# A nanobody against a RelE/ParE family toxin

The target is a type II toxin-antitoxin system RelE/ParE family toxin from a Planctomycetota bacterium.

Target sequence: MSRVVLSEAARFDRREITAYTVERFGLAQARRLRDRFEATLNSLAESPLIGRTNEELDPPGRSFRYFVVMKSFIIVYEPTDAGIRVARLLHGARNLAAELDRDAGDED

Starting nanobody, numbered sequentially rather than by an antibody scheme: QVQLQESGGGLVQAGGSLRLSCTASGRTLFLYAMGWFRQAPGKDREFVAAIRWFSGFTDNAGSVKGRFTISRDNAKNTVYLQMNSLKPEDTAVYYCAASSSYPLRSVSDADYWGQGTQVTVSS

This is the structural model for those sequences.
């Protein structure tokens, strides 16, 4: 039973982000980004409720959680019994990412 | 959820150019790709070109490669199809299409369709 399950759409997103990053910034940067995504996904699987809910962004009939990575990527996911199921990995949504993210701050 | 509105069709002489536009509205956050299909009289709807919404990677059908260029303006939620060196064989209704979950390569990949715009290339 996997703690992190990527949807088919999320698998496409990951390949797209990897290809873009290799093209623009090279293999070393693409590996660092992949490692950062993997670490973040594992952390979300341990604490599935940490991402923000947002009914305005949700498709009808779905309740997703949104978690910002590196100010410009959004992980869209659902909690599962074992961890999370990733619906999408969104790139280039930096205005929305800033609205969803508490940047470096903690909230009590 | 997503509405697509095309513009830019019309009548043009062979060898000429046209630019089609398609604007997406509604819940566009989950769009993966947008693109164009076309349907000539008596034929099946066929893929023309697509662009990945965030990365900008493009894919063109072989029959239009080198003549048609797809591009996007994410601030306006709009994609463009620049059609150069038009041939009478390009005469068709051109449909904007969008996918929210998959690459856009076949009719079954599209989740949303525009109404279509007629392109007629006279000899």
């Amino acid at each position: 039973m996997s703690r992190v399950v990527l949807s088919e759409a999320a698998r496409f997103d990951r390949r797209e982000i990897t290809a873009y990053t290799v093209e623009r910034f090279g293999l070393a940067q693409a590996r660092r980004l992949r490692d950062r995504f993997e670490a973040t996904l594992n952390s979300l699987a341990e604490s599935p409720l940490i991402g923000r809910t947002n009914e305005e962004l949700d498709p009808p009939g779905r309740s997703f959680r949104y978690f910002v990575v590196m100010k410009s990527f959004i992980i869209v996911y659902e909690p599962t019994d074992a961890g999370i199921r990733v619906a999408r990995l969104l790139h280039g949504a930096r205005n929305l990412a800033a609205e969803l993210d508490r940047d470096a701050g903690d909230e009590d | 959820q997503v509405q697509l509105q095309e513009s830019g069709g019309g009548l043009v002489q062979a060898g000429g150019s046209l630019r089609l536009s398609c604007t997406a509205s509604g819940r566009t956050l989950f769009l993966y790709a947008m693109g164009w299909f076309r349907q000539a009289p008596g034929k099946d709807r066929e893929f023309v070109a697509a662009i990945r919404w965030f990365s900008g990677f493009t894919d063109n059908a072989g029959s239009v490669k080198g003549r048609f260029t797809i591009s996007r303006d994410n601030a306006k939620n709009t994609v463009y199809l620049q059609m150069n060196s038009l041939k009478p064989e390009d005469t068709a209704v051109y449909y904007c299409a969008a996918s929210s979950s998959y690459p856009l390569r076949s009719v079954s990949d599209a989740d949303y369709w525009g109404q279509g715009t007629q392109v007629t290339v006279s000899s």

All structures and outcomes here are computed predictions of the interface, not measurements.

## CDR1 and CDR2

Q: Round 1 makes Arg27Ser + Ser55Gly in the binder. Arg27 hydrogen-bonds to the target's backbone at Glu56 and Asp58, and Ser55 to target Glu16. What happens?

A: The variant ranks lower, and its placement is uncertain. Serine lacks arginine's reach and glycine has no hydroxyl, so either loss could matter.

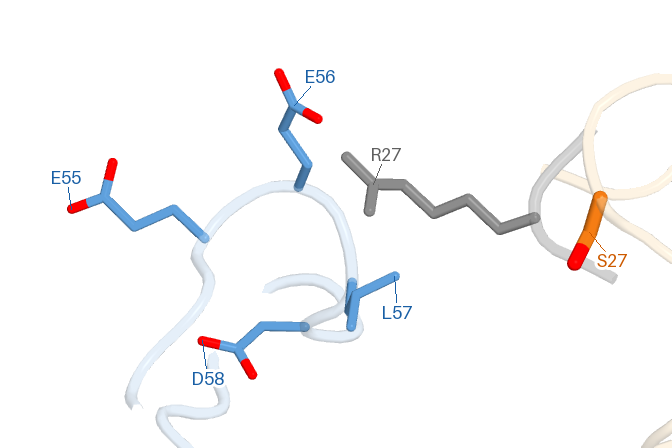
Arg27Ser, overlaid on the earlier pose, near target Glu56 and Asp58, with the old side chain gray, the new orange and target residues blue. These views use one predicted model apiece and draw its polar contacts as dashes; a bond that most other predictions lack is treated as absent in the text.

Q: Round 2 tries Leu29Ser + Arg52Asn. Leu29 rests against target Leu57, Leu90 and Leu96, while Arg52 forms a salt bridge with target Glu16. How does it fare?

A: Predicted binding is weaker, with no reliable binding mode. Serine probably suits the leucine patch poorly, but the salt bridge is removed too.

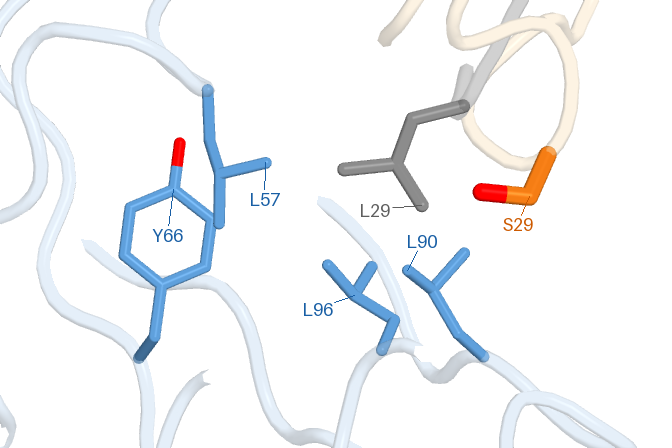
Leu29Ser beside target Leu57, Leu90 and Leu96.

## Around the target's Phe12 and Arg88

Q: In round 3, Tyr32Phe + Tyr102Phe removes two hydroxyls. Tyr32 touches target Phe12 and Asp13, and Tyr102 in CDR3 grazes target Glu8 and Phe12. Does it matter?

A: The ranking hardly moves, and the starting design remains the current lead. Phe32 meets target Phe12 and Glu16, and Phe102 meets Glu8 and Phe12. Neither hydroxyl seems essential.

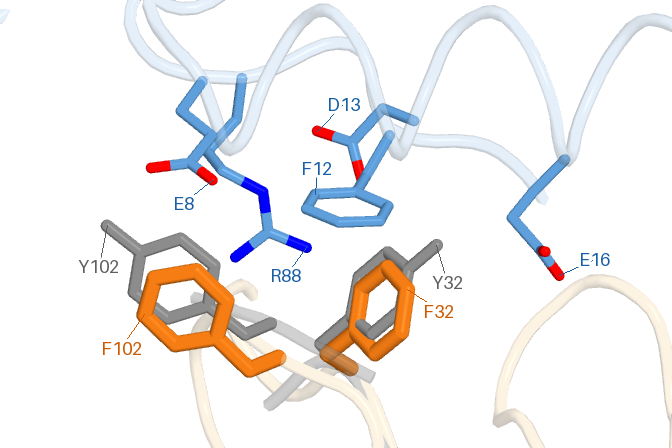
Tyr32Phe + Tyr102Phe near target Glu8, Phe12, Asp13 and Glu16.

Q: Round 4 combines Leu29Ile + Tyr32Gln + Ser100Ala. Leu29 sits on the leucine patch, Tyr32 touches target Phe12 and Asp13, and Ser100's backbone bonds to target Arg88. What follows?

A: It ranks higher and becomes the current lead. Gln32 hydrogen-bonds to target Asp13 and the Ala9 backbone while touching Phe12 and Arg88. Ile29 keeps target Leu90 and Leu96, and Ala100 only brushes Arg88. Glutamine's amide plausibly suits this partly polar helix face, though no mutation is isolated.

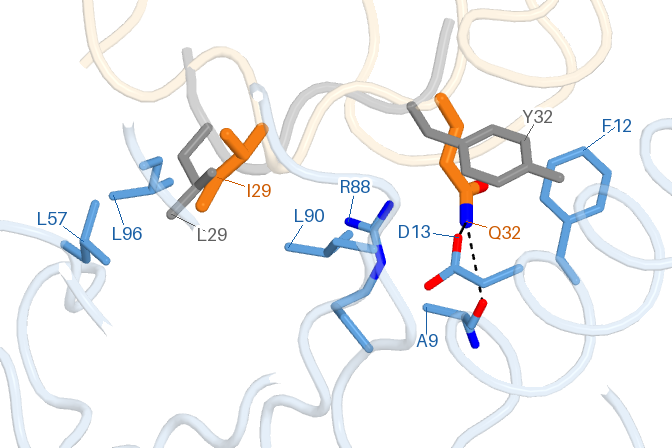
Tyr32Gln + Leu29Ile with target Ala9, Asp13, Leu90 and Leu96.

Q: Round 5 makes Phe30Trp. Phe30 now touches target Arg88 and Leu90, and its backbone bonds to Arg88. What does a larger ring do?

A: Predicted binding is stronger, so Trp30 is carried forward. It keeps the Arg88 bond, lies against target Pro59, Phe64, Tyr66, Val76 and Arg88, and bonds to the Leu57 backbone. The indole likely fills this largely hydrophobic pocket more completely.

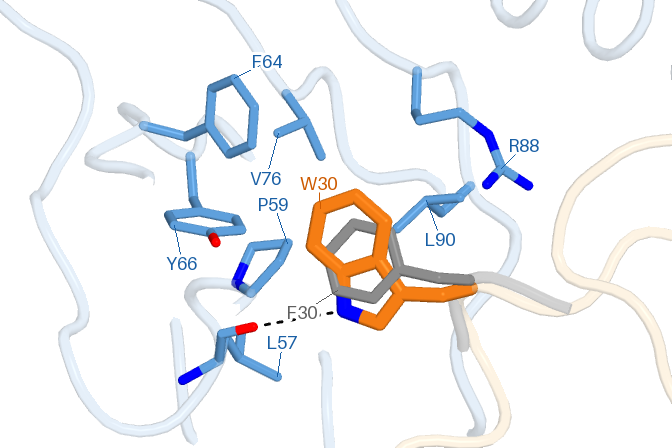
Phe30Trp among target Leu57, Pro59, Phe64, Tyr66, Val76 and Arg88.

## Across the three loops

Q: Round 6 tests Arg105Pro, at a CDR3 position with no lasting target contact. What is the effect?

A: The design ranks lower. Pro105 also stays clear of the target, while contacts shift elsewhere, including loss of Ser55's backbone bond to target Glu16. Proline may reshape the loop, but the contacts give no clear cause.

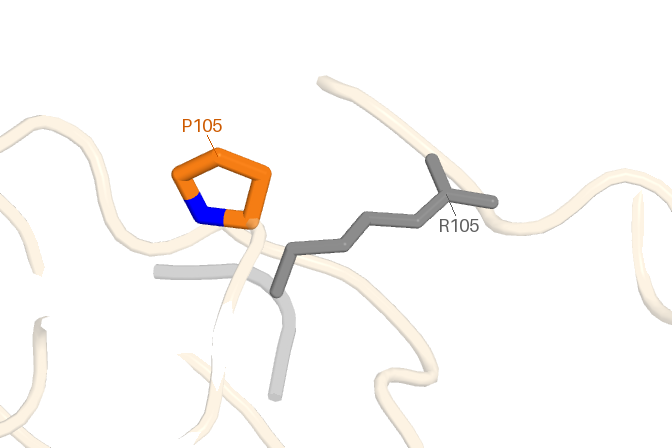
Arg105Pro, with no target residue close enough to draw.

Q: Round 7 brings Arg27Tyr + Ile29Val + Trp30Phe. Arg27 bonds to the target's Leu57 backbone, Ile29 touches target Leu90 and Leu96, and Trp30 fills its pocket. What results?

A: Predicted binding is far weaker, and the docking is unreliable. Undoing round 5 probably contributes, and losing Arg27 may add to it.

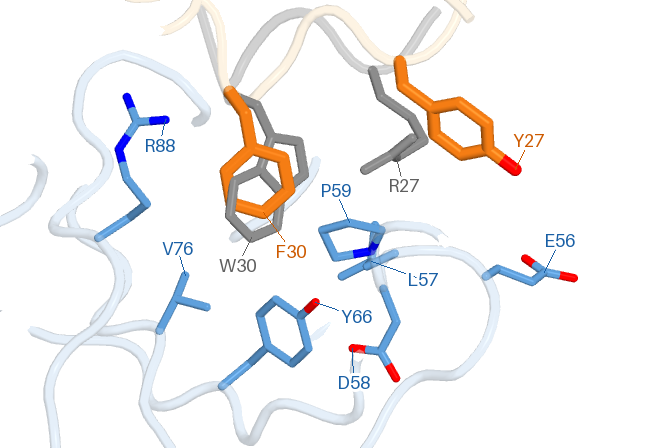
Trp30Phe + Arg27Tyr near target Glu56, Leu57, Tyr66 and Arg88.

Q: Round 8 makes Ile29Val + Phe54Ile + Tyr102Arg. Ile29 touches target Leu90 and Leu96; Phe54 touches Glu16, Ile17, Tyr20 and His91; Tyr102 touches Phe12. Where does it rank?

A: About level, so the current lead stays. Val29 keeps target Leu90, Ile54 loses Tyr20, and Arg102 makes no stable contact. Binder Pro103 now meets target Phe12, perhaps compensating. Smaller hydrophobic residues appear tolerable at 29 and 54.

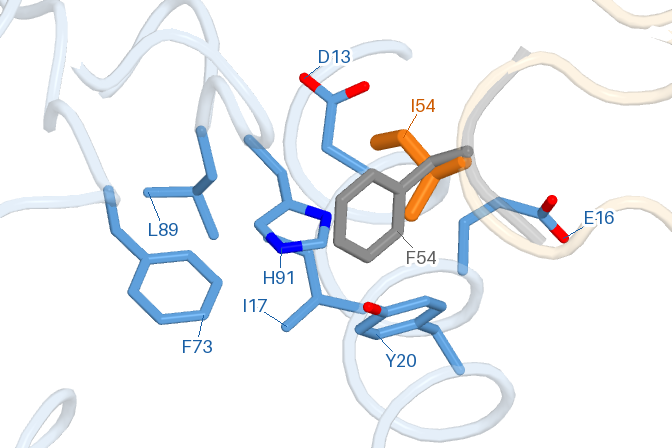
Phe54Ile near target Glu16, Ile17, Tyr20 and His91.

Q: Round 9 pairs Arg52His + Phe54Leu in CDR2. Arg52 holds the salt bridge to target Glu16, beside Phe54's site on Ile17, Tyr20 and His91. How does the pair do?

A: It ranks higher and takes over as the current lead. His52 hydrogen-bonds to target Glu16 and also touches Phe12, while Leu54 retains phenylalanine's partners. Trp30 now leans on target Leu57 instead of bonding to it. The salt bridge seems replaceable, though the gain cannot be assigned to either mutation.

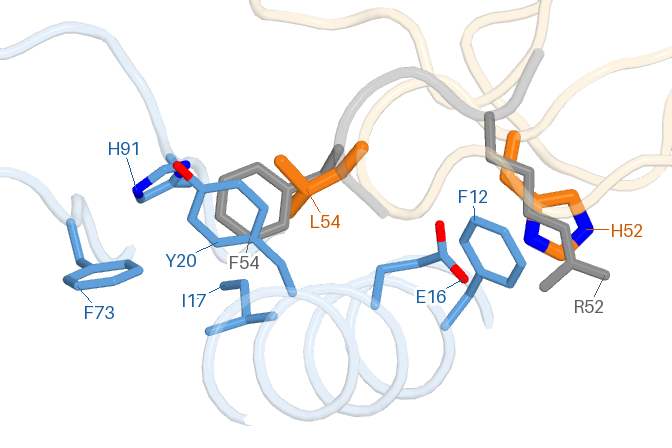
Phe54Leu + Arg52His with target Phe12, Glu16, Ile17, Tyr20 and His91.

Q: Round 10 tries Arg27Asn + Leu31Ala + Leu54Ile. Arg27 bonds to the target's backbone at Glu56 and Leu57, Leu31 skims target Arg88, and Leu54 occupies the Ile17 site. What happens?

A: The ranking falls sharply, and no trustworthy complex emerges. Ile54 was tolerated in round 8, so suspicion falls on the CDR1 mutations, especially the loss of arginine's reach.

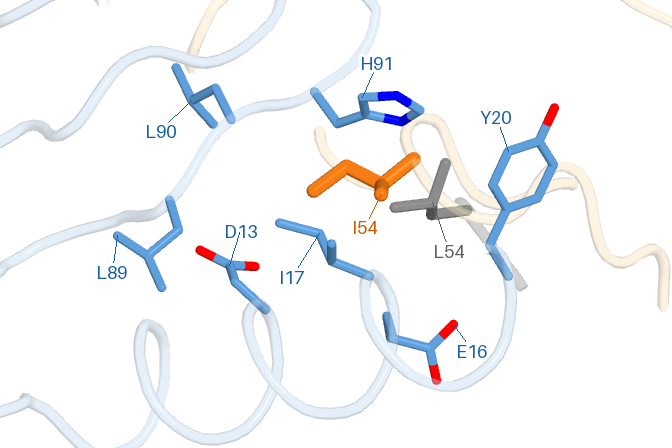
Leu54Ile near target Glu16, Ile17, Tyr20 and His91.

Q: Round 11 makes Asp109Pro in CDR3, where the aspartate has no persistent target contact. Does anything change?

A: Predicted binding is weaker. Pro109 makes no steady contact either, so contacts do not explain it; proline may strain the loop's backbone.

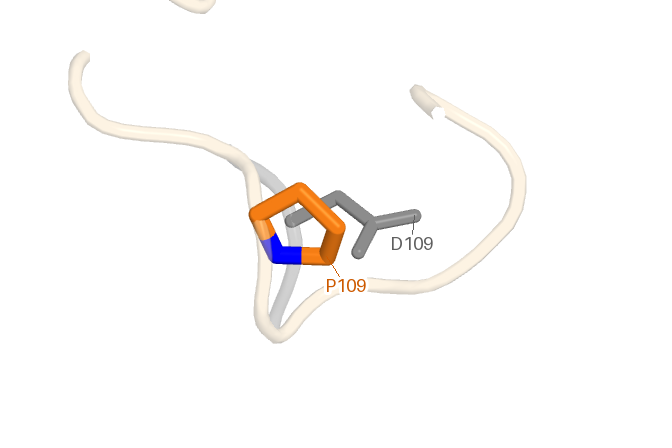
Asp109Pro, with no target residue within drawing range.

## The leucine patch and its neighbours

Q: Round 12 tests Arg27Trp alone. Arg27 lies along target Leu57 and bonds to the backbone of Glu56 and Leu57. What does tryptophan do here?

A: It ranks far lower, without a dependable pose. This acidic target loop likely favors a flexible, positive hydrogen-bond donor over a bulky ring.

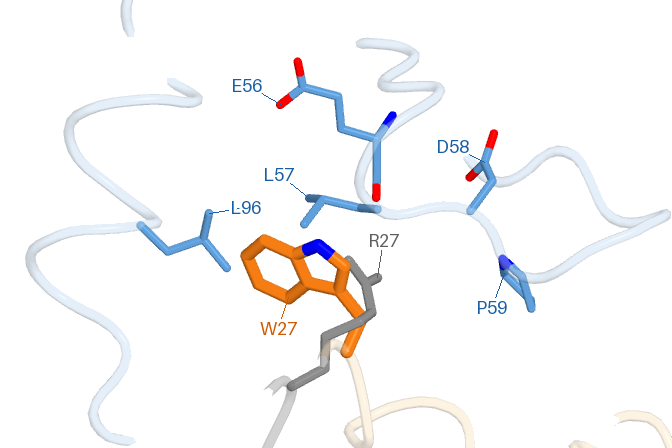
Arg27Trp beside target Glu56, Leu57 and Asp58.

Q: Round 13 introduces Ile29Phe + Leu54Tyr. Ile29 touches target Leu90, and Leu54 touches Glu16, Ile17, Tyr20 and His91. How do aromatics fare?

A: Predicted binding is much weaker, and the placement is doubtful. Position 54 has accommodated phenylalanine, so crowding at 29 is plausible, though tyrosine's hydroxyl could also interfere.

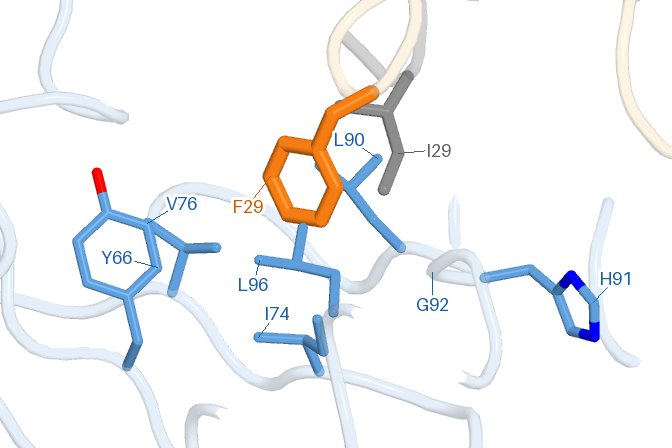
Ile29Phe near target Tyr66, Val76, Leu90 and Leu96.

Q: Round 14 combines Ile29Leu + Trp30Leu + Gln32Phe. Ile29 touches target Leu90, Trp30 fills its pocket, and Gln32 bonds to target Ala9 and Asp13. What follows?

A: The variant ranks far lower, and the binder shifts. Leu29 meets target Ala93 and Leu96, Leu30 rests on Leu57 and Leu90 rather than the pocket's aromatics, and Phe32 cannot make glutamine's bonds. His52 loses target Glu16. Arg27 gains salt bridges to target Glu56 and Glu99, which apparently cannot offset these losses.

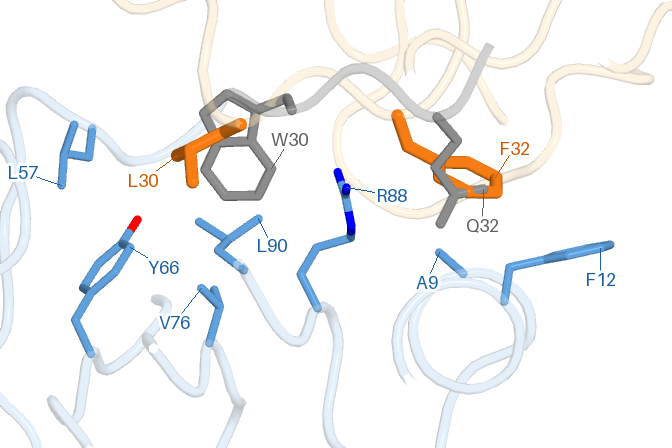
Trp30Leu + Gln32Phe near target Ala9, Phe12, Leu57, Tyr66 and Arg88.

## Facing the target's Glu16

Q: Round 15 makes His52Val. His52 touches target Phe12 and hydrogen-bonds to Glu16. What is the result?

A: Predicted binding is far weaker. Val52 still touches both residues but cannot form the hydrogen bond, which likely leaves the carboxylate short of a partner.

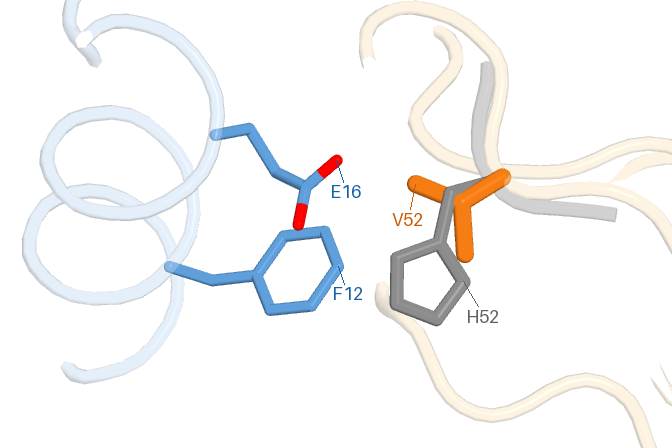
His52Val with target Phe12 and Glu16.

Q: Round 16 tries His52Asn, replacing that same partner of target Phe12 and Glu16. How does it compare?

A: It ranks about the same, and the current lead keeps His52. Asn52 loses target Phe12 but bonds to Glu16, suggesting that the hydrogen bond matters most. This also points to Leu29Ser as round 2's problem, albeit in a different background.

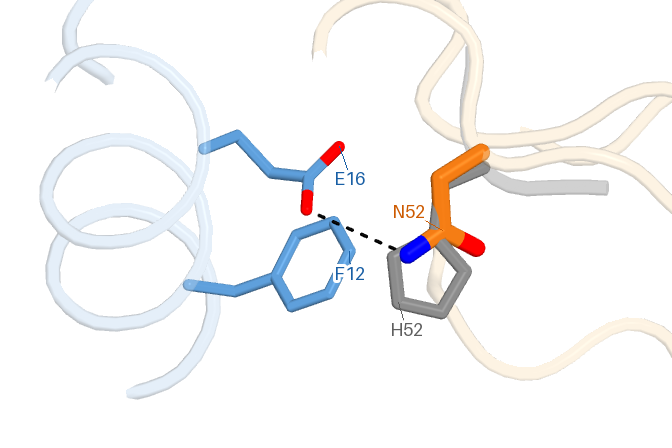
His52Asn with target Phe12 and Glu16.

## CDR1 and CDR3

Q: Round 17 pairs Trp30Thr + Gln32Arg. Trp30 spans the pocket around target Tyr66, while Gln32 bonds to target Ala9 and Asp13 and touches Arg88. What happens?

A: It ranks much lower, with no clear binding mode. Threonine is probably too small for the pocket, and Arg32 may repel target Arg88.

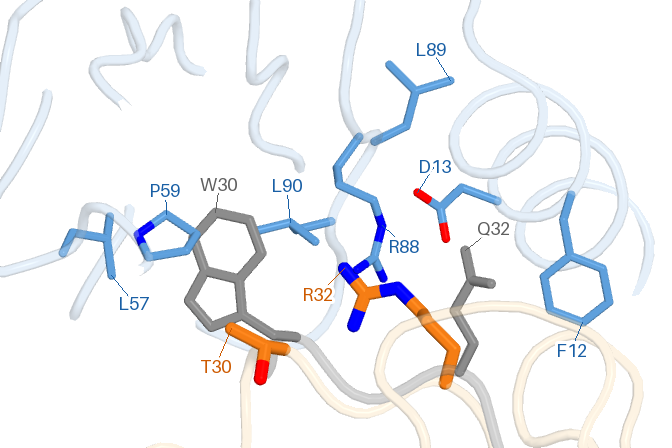
Trp30Thr + Gln32Arg, overlaid on the earlier pose, near target Asp13, Pro59 and Arg88.

Q: Round 18 tests Tyr102Ile, where the tyrosine lies against target Phe12. Where does it land?

A: Below the current lead. Ile102 has no stable contact, though binder Pro103 picks up target Phe12. A ring may fit better here, but round 8 lost this contact without net cost, so the reason is uncertain.

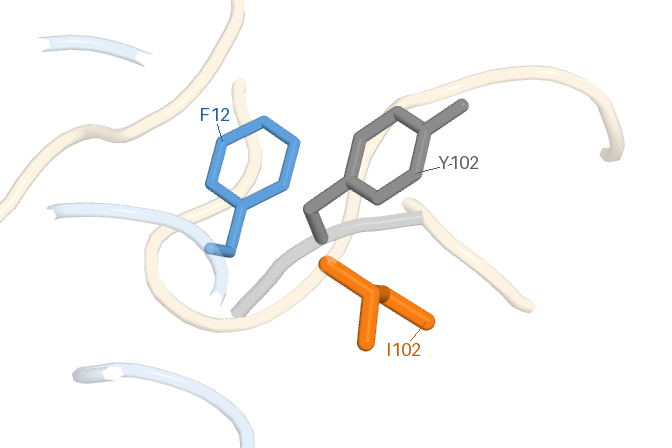
Tyr102Ile beside target Phe12.

Q: Round 19 makes Trp30Pro. Trp30 fills its pocket, and its backbone bonds to target Arg88. What is the effect?

A: Predicted binding is far weaker, and the pose is unresolved. Proline removes the indole and restricts the backbone, probably disturbing both interactions.

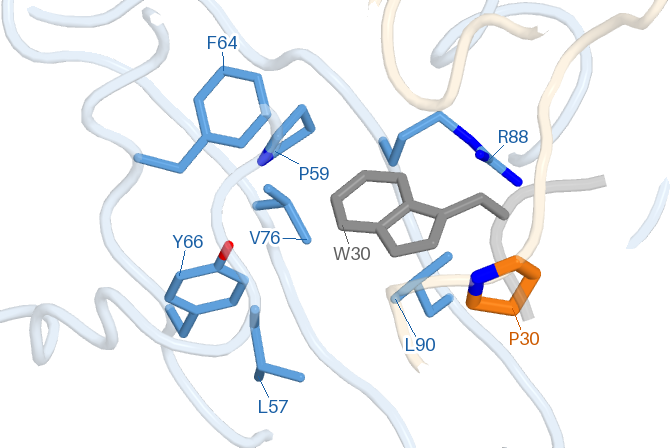
Trp30Pro near target Pro59, Phe64, Tyr66, Val76 and Arg88.

## What the target wants

The best design comes from round 9 and carries Leu29Ile + Phe30Trp + Tyr32Gln + Arg52His + Phe54Leu + Ser100Ala. It ranks far higher than the start, with a confidently predicted interface.

Final sequence: QVQLQESGGGLVQAGGSLRLSCTASGRTIWLQAMGWFRQAPGKDREFVAAIHWLSGFTDNAGSVKGRFTISRDNAKNTVYLQMNSLKPEDTAVYYCAASASYPLRSVSDADYWGQGTQVTVSS

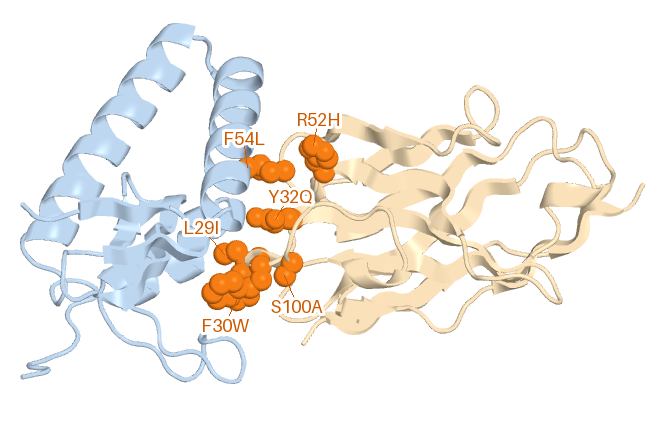
The final complex, target pale blue and binder pale orange, with side chains that differ from the start as orange spheres.

In CDR1, the predictions favor tryptophan at 30 for the target pocket of Pro59, Phe64, Tyr66 and Val76, and arginine at 27 for the target's Glu56 loop. With less direct evidence, they favor an aliphatic residue at 29 against target Leu90 and glutamine at 32 for target Ala9 and Asp13.

In CDR2, they favor a hydrogen-bond donor such as histidine or asparagine at 52 for target Glu16, which Ser55 also engages, and a hydrophobic residue such as leucine at 54. In CDR3, an aromatic at 102 is the cautious choice for target Phe12.

The predictions argue against replacing Arg27, shrinking Trp30, a nonpolar residue at 52, proline at 105 or 109 and, tentatively, serine or phenylalanine at 29.